Substitutions in a minibinder against a bacterial mRNA interferase

The target, a bacterial mRNA interferase: MRRGEVWTLRDGGYASKARPVVVVQDESVAEFDSVILCLLTSYDSDGMPTRVKISPSGDNGLFKTSYVMADKIISVDKALLGERIGVLDDEDMELVGRSLAMILGLS

The starting design, a 65-residue minibinder: QLSEWQKEFDKEEEIAEIELEKFKELVAAGRYKEALKYAKKSVFEDLKGIDPVKDFGLEGVAAQQ

The two are predicted to dock like this:
């Protein structure tokens, strides 16, 4: 699992069914059984600085306009991840990183 | 054509939409405690990233438990 990958999550404590999530954990900390993720939603979140709008593409595996929710950070057992459905591009992940830094007080 | 996970996610988002509309109806009717109890059983908070307390101004009701 690498930062920017999009996976399905089934039982992450925040959802009861399959949903898309983004890996936000840096590769340098990959030796744990857990992974740090942000949830994705298709609910219109325009204008929210903690939400990063993602256009669907063949590379990211999303099928409709989605938002990375930087305010919905979770740590789950890697076993709860289903399948890798894509990867966000570098521009999107830069915006995600900025939103995470803001919400965590690291800017 | 949608894959299996896409179909499941679309279905869950439709459920969350219906639940959000029901929650909004309870709030509009002034049934605030009932609305918050309903939200706790619903998936719309997680799937839509909505905070039923803060986004609808129900902090006072939530504090009463």

The site combined target strands, carrying T8, R19, P20, T41, R51 and I85, with loops carrying K17, S42, Y43, F63 and K64. The binder's first helix lay across target P20 and F63 and made polar contacts with S42 and K64. Its third helix and the following loop met target T41, Y43 and R51. Every structure and outcome here reflects a computational model's picture of the interface rather than an experiment.

Each step altered the parent, meaning the best design so far, and all substitutions were in the binder.

Step 1, F9→Q/E13→S, gave a far poorer predicted binder. In the parent's first helix, F9 rested against target R19, P20, F63 and K64, while E13 hydrogen-bonded to target S42 and formed a salt bridge with K64. With both ring and charge gone, the binder could not be placed reliably.

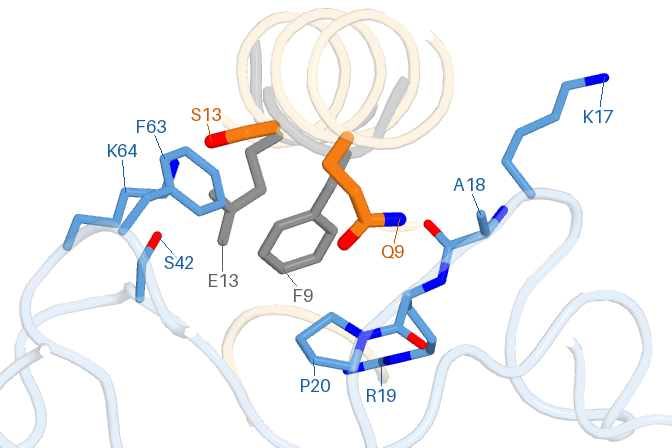
F9→Q/E13→S overlaid on the parent's pose, with old side chains gray, new ones orange and target residues, including P20, S42, F63 and K64, blue. In every panel, a dashed line is a polar contact in that particular model; a bond that most other predictions lack is treated as absent in the text.

Step 2, L2→M/D10→Y/E12→P, produced a much poorer predicted binder, with no dependable pose. Binder L2, in the opening loop, had touched target F63, D10 had met F63 and K64, and E12 had met K17. Proline may have disrupted the first helix, but its effect was not isolated.

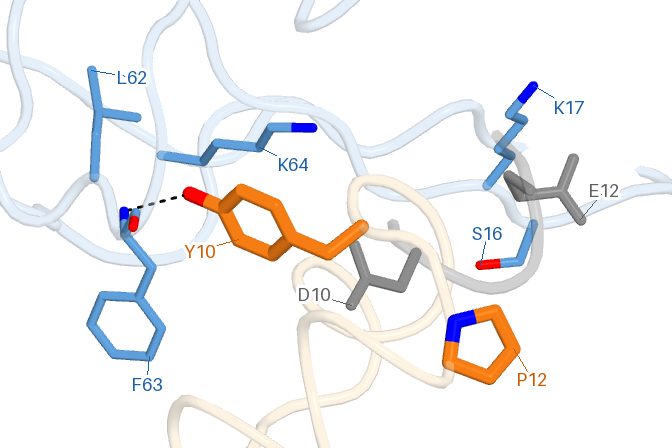
D10→Y/E12→P beside target K17, F63 and K64.

Step 3 made G49→E, and the predicted binder was far poorer. This loop glycine had hydrogen-bonded through its backbone to target R51. Although glutamate might seem a natural partner for arginine, no trustworthy pose emerged, suggesting that the loop needed glycine's small size or backbone freedom.

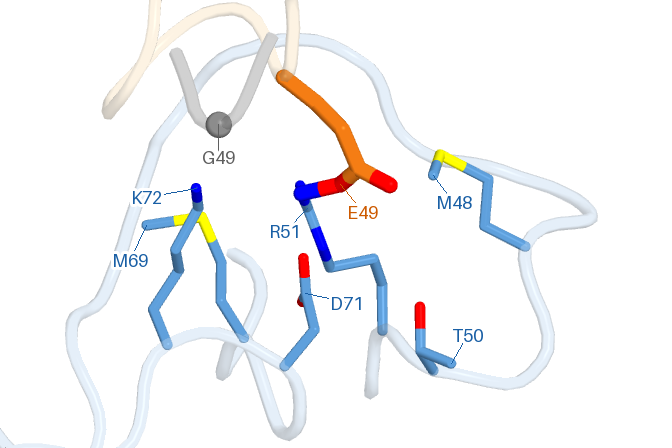
G49→E near target R51, M69, D71 and K72.

In step 4, F9→L yielded a much poorer predicted binder. Leucine kept this first-helix position hydrophobic, yet the binder's placement became uncertain. A flat ring probably covered the surface around target P20 and F63 better than a smaller, branched side chain could.

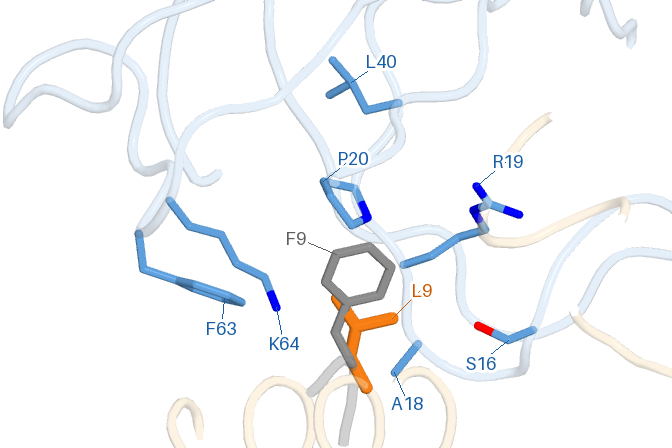
F9→L among target R19, P20, F63 and K64.

Step 5, E12→D/E13→R, was a far poorer predicted binder and lacked a convincing pose. It shortened the side chain resting on target K17 and reversed the charge facing target K64. Repulsion between arginine and lysine was a plausible cause, though either substitution could have contributed.

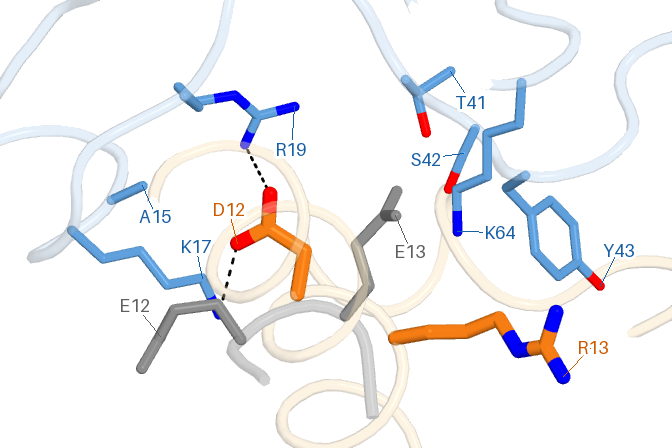
E12→D/E13→R with target K17, S42 and K64.

Step 6, K48→F, gave a better predicted binder and became the parent. At the end of the third helix, phenylalanine kept lysine's contact with target Y43 and added a backbone hydrogen bond to target R51. Binder L20 also reached Y43, and binder E8 met target K17, although F9 left target K64. An aromatic neighbour probably suited the tyrosine better.

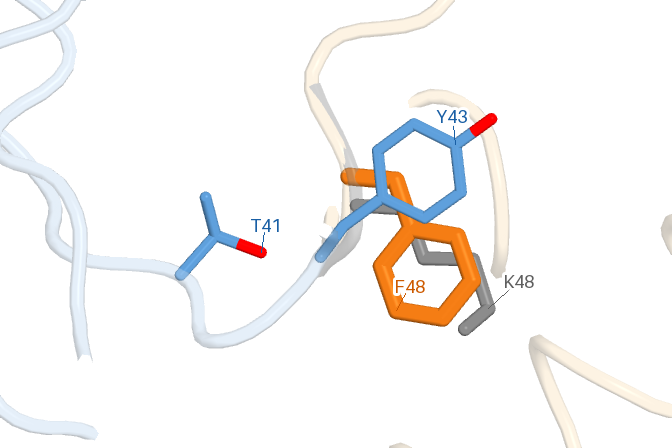
K48→F beside target T41 and Y43.

With I50→K in step 7, the design became a far poorer predicted binder. The loop isoleucine had leaned on target Y43, whereas lysine found no lasting partner, and binder W5 and F9 both lost target F63. Hydrophobic packing here may have helped seat the whole binder.

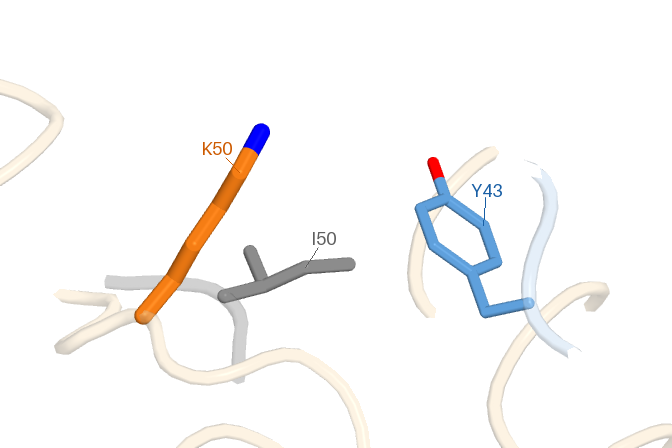
I50→K next to target Y43.

Step 8 repeated F9→L, now alongside F48, and gave a poorer predicted binder. A pose survived this time, showing leucine touching target P20 but missing R19 and F63. Binder E13 also lost its hydrogen bond to the target S42 backbone, suggesting that the ring supported nearby polar contacts.

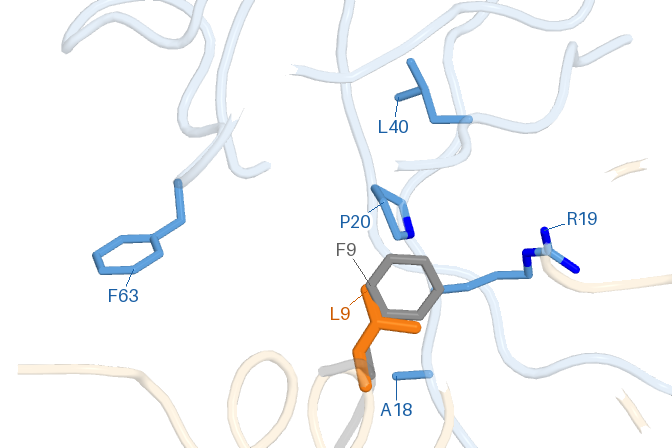
F9→L with target R19, P20 and F63.

Step 9, Q6→E/L47→Y, made a comparable predicted binder, and the parent stayed. First-helix position 6 still touched target F63, and third-helix position 47 still hydrogen-bonded to target T41. That bond used the binder's backbone, which may explain why it survived a different side chain.

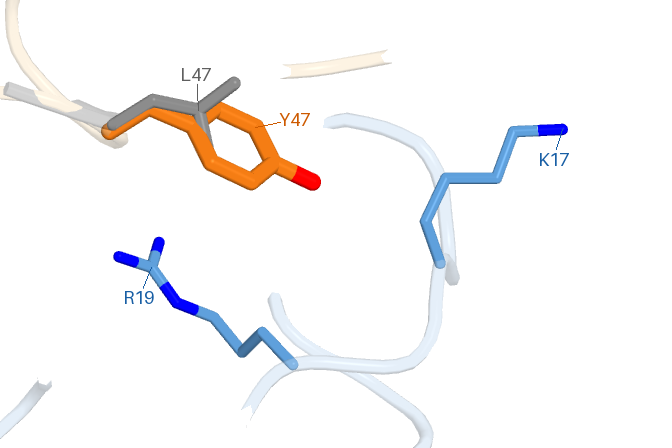
L47→Y near target K17 and R19.

Step 10, F9→I, resulted in a much poorer predicted binder. The ring's contacts with target R19, P20 and F63 gave way to an uncertain placement. Isoleucine branches close to the backbone and, like leucine, apparently could not replace an aromatic face.

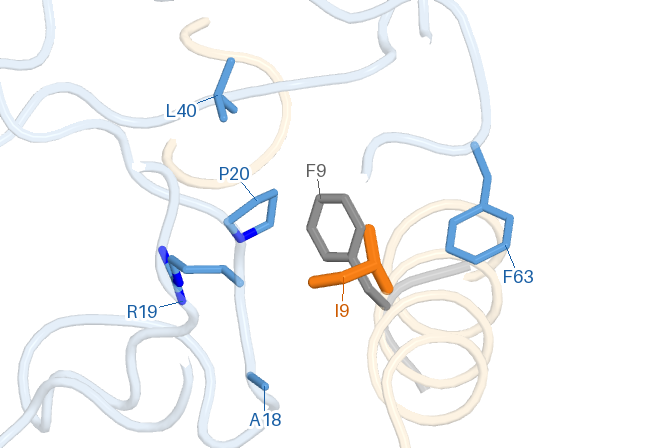
F9→I among target R19, P20 and F63.

Step 11 combined D10→S/E13→D/L20→G and gave a far poorer predicted binder, without a reliable pose. All three first-helix side chains shrank: D10 had met target F63 and K64, E13 target S42 and K64, and L20 target Y43. Glycine can also loosen a helix, so several causes were possible.

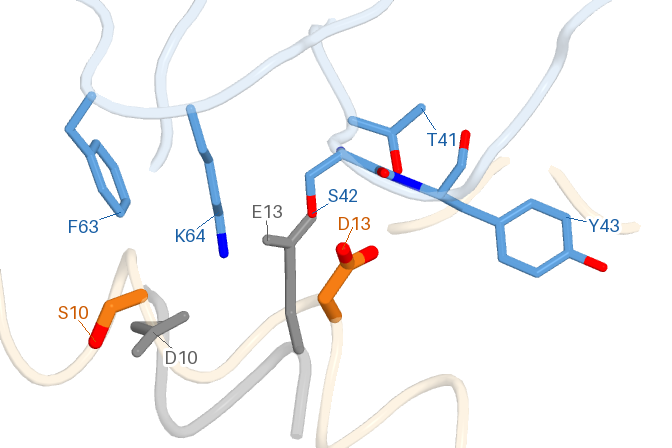
D10→S/E13→D overlaid on the parent's pose, near target S42, Y43, F63 and K64.

In step 12, G49→A made a far poorer predicted binder. Alanine kept the loop's backbone bond to target R51 and even touched target K72, while binder F9 lost target F63. These contacts hardly explained so large a drop, but both replacements at this position pointed to a need for glycine.

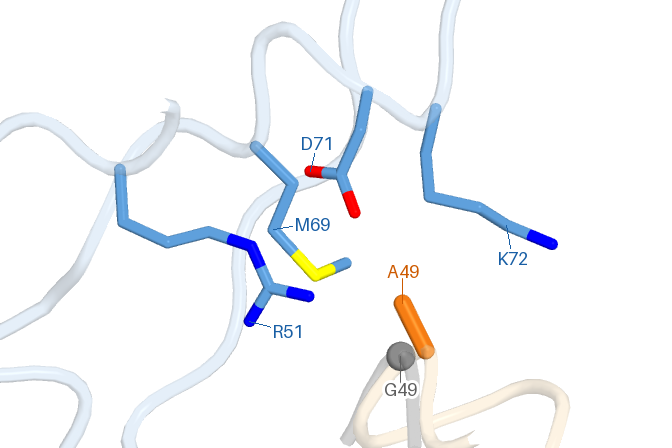
G49→A beside target R51 and K72.

Step 13, F9→L/D10→L/L47→S, was a poorer predicted binder. Position 9 lost target R19, position 10 lost its salt bridge to target K64, and serine preserved the backbone bond to target T41. Since F9→L alone had also been poorer, this said little against the other two substitutions.

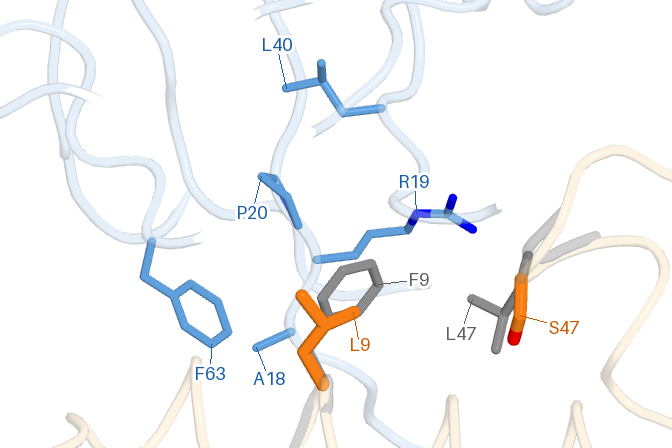
F9→L/L47→S with target R19, P20 and F63.

Step 14 introduced W5→K and yielded a poorer predicted binder. Early in the first helix, tryptophan had spanned target T8, P20, F63 and I85. Lysine instead met target A15, K17 and A18, with a backbone hydrogen bond to A18. These contacts apparently could not compensate for uncovering a largely hydrophobic patch.

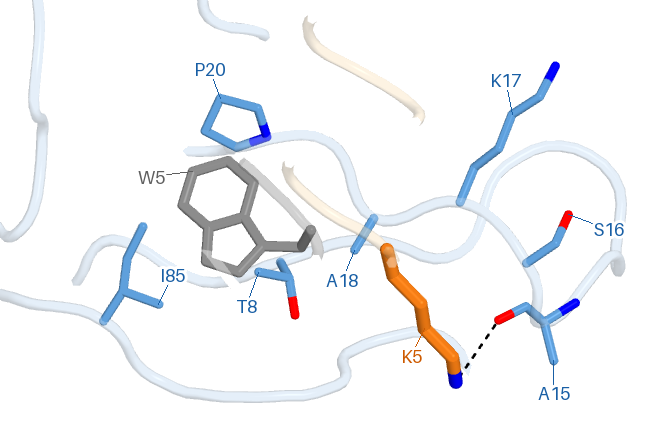
W5→K among target T8, K17, A18, P20 and I85.

Step 15, E13→F, led to a much poorer predicted binder. The ring lay against target S42 and Y43 but could not reproduce glutamate's hydrogen bonds to S42 or its salt bridge to target K64. This spot seemed to favor polar complementarity over bulk.

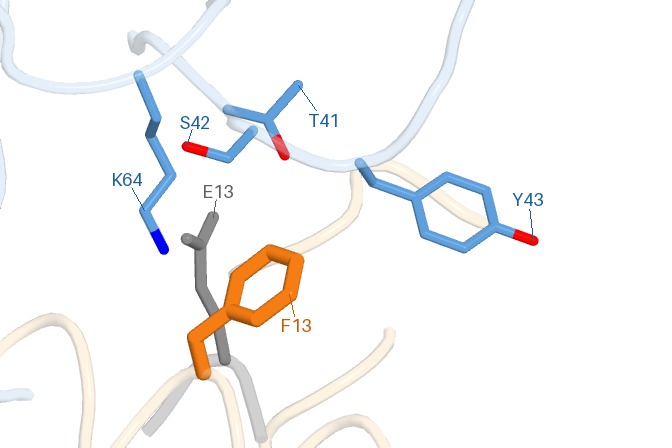
E13→F beside target S42, Y43 and K64.

In step 16, F9→K/F48→W gave a far poorer predicted binder that could not be positioned with confidence. Lysine replaced a ring with a positive charge near target R19, while tryptophan enlarged the partner of target Y43. Earlier results made position 9 the likelier cause, without clearing tryptophan.

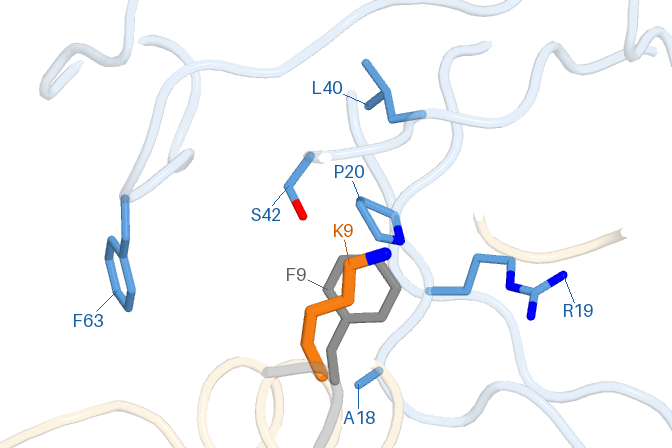
F9→K near target R19, P20 and F63.

Step 17, F9→Y/K11→A/D46→W, produced a better predicted binder, and all three substitutions were carried forward. Tyrosine retained the ring's contacts and added target K64, while first-helix position 11 had no steady target partner before or after. In the third helix, D46 had formed a salt bridge with target R19 but sat near the like-charged target D11. Tryptophan instead packed against target L9, R19 and L39, and the backbones of binder W46 and L47 both bonded to R19. Added packing and relieved repulsion plausibly helped, though no substitution was tested alone.

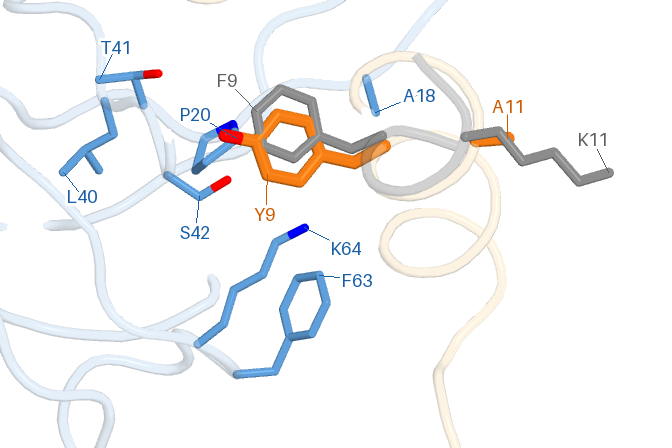
F9→Y/K11→A with target P20, S42, F63 and K64.

Step 18 made E13→D, and the predicted binder was poorer. Aspartate kept the salt bridge to target K64 and a hydrogen bond to target S42, but lost the bond to that serine's backbone. Binder L47 also lost its bond to target R19. With charge unchanged, glutamate's extra reach appeared to matter.

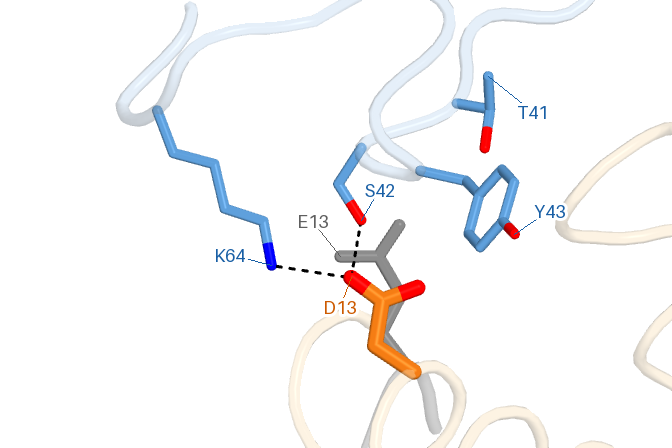
E13→D beside target S42 and K64.

Step 19, D10→L/E14→K, gave a better predicted binder and was kept. In the first helix, leucine stayed against target F63 but gave up the salt bridge to K64, while position 14 made no lasting target contact in either form. Binder Y9 gained packing and hydrogen bonding with target S42 as E13 lost that serine's backbone, and binder F48 lost its bond to target R51. Leucine may have suited F63 better, but these mixed changes did not settle which substitution helped.

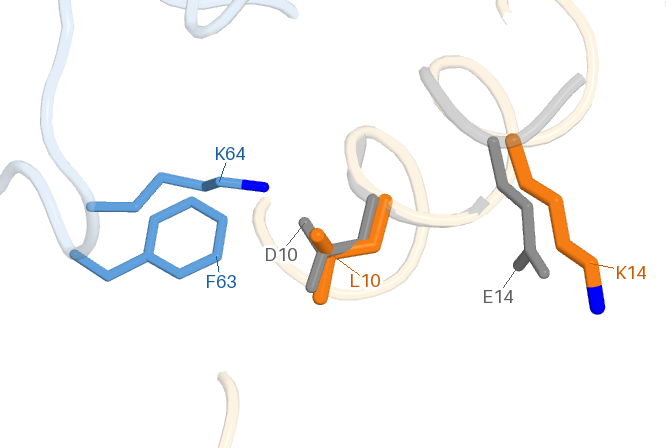
D10→L/E14→K near target F63 and K64.

The best design overall came from step 19 and carried F9→Y/D10→L/K11→A/E14→K/D46→W/K48→F. It was a far better predicted binder than the start, with a confidently modelled interface.

Its sequence: QLSEWQKEYLAEEKIAEIELEKFKELVAAGRYKEALKYAKKSVFEWLFGIDPVKDFGLEGVAAQQ

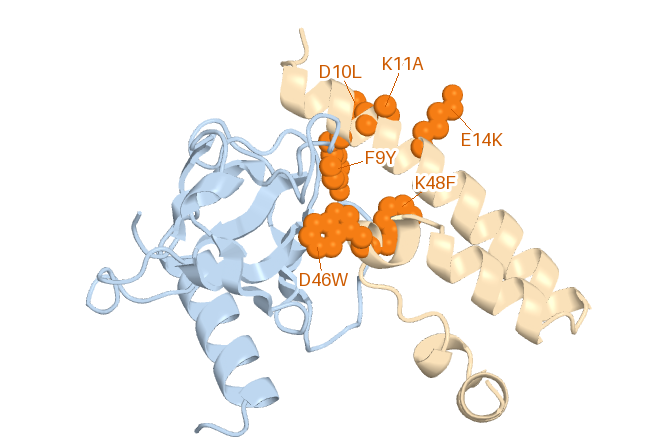
The final complex, with the target pale blue, the binder pale orange and side chains that differ from the start as orange spheres.

For this target, the predictions favored aromatic side chains on the binder's first helix, with tryptophan at 5 and phenylalanine or tyrosine at 9, over target P20 and F63. They favored glutamate at 13, whose length and charge suited target S42 and K64. Around target Y43, they preferred phenylalanine at 48 and isoleucine at 50, with glycine between them offering its backbone to target R51. Leucine at 10 and tryptophan at 46 supplied hydrophobic contacts in favored combinations, although neither was isolated. Position 47 bonded through its backbone and seemed more tolerant.

The predictions disfavored non-aromatic residues at 9, lysine at 5 or 50, a shorter acid or a ring at 13, and even a small side chain at 49.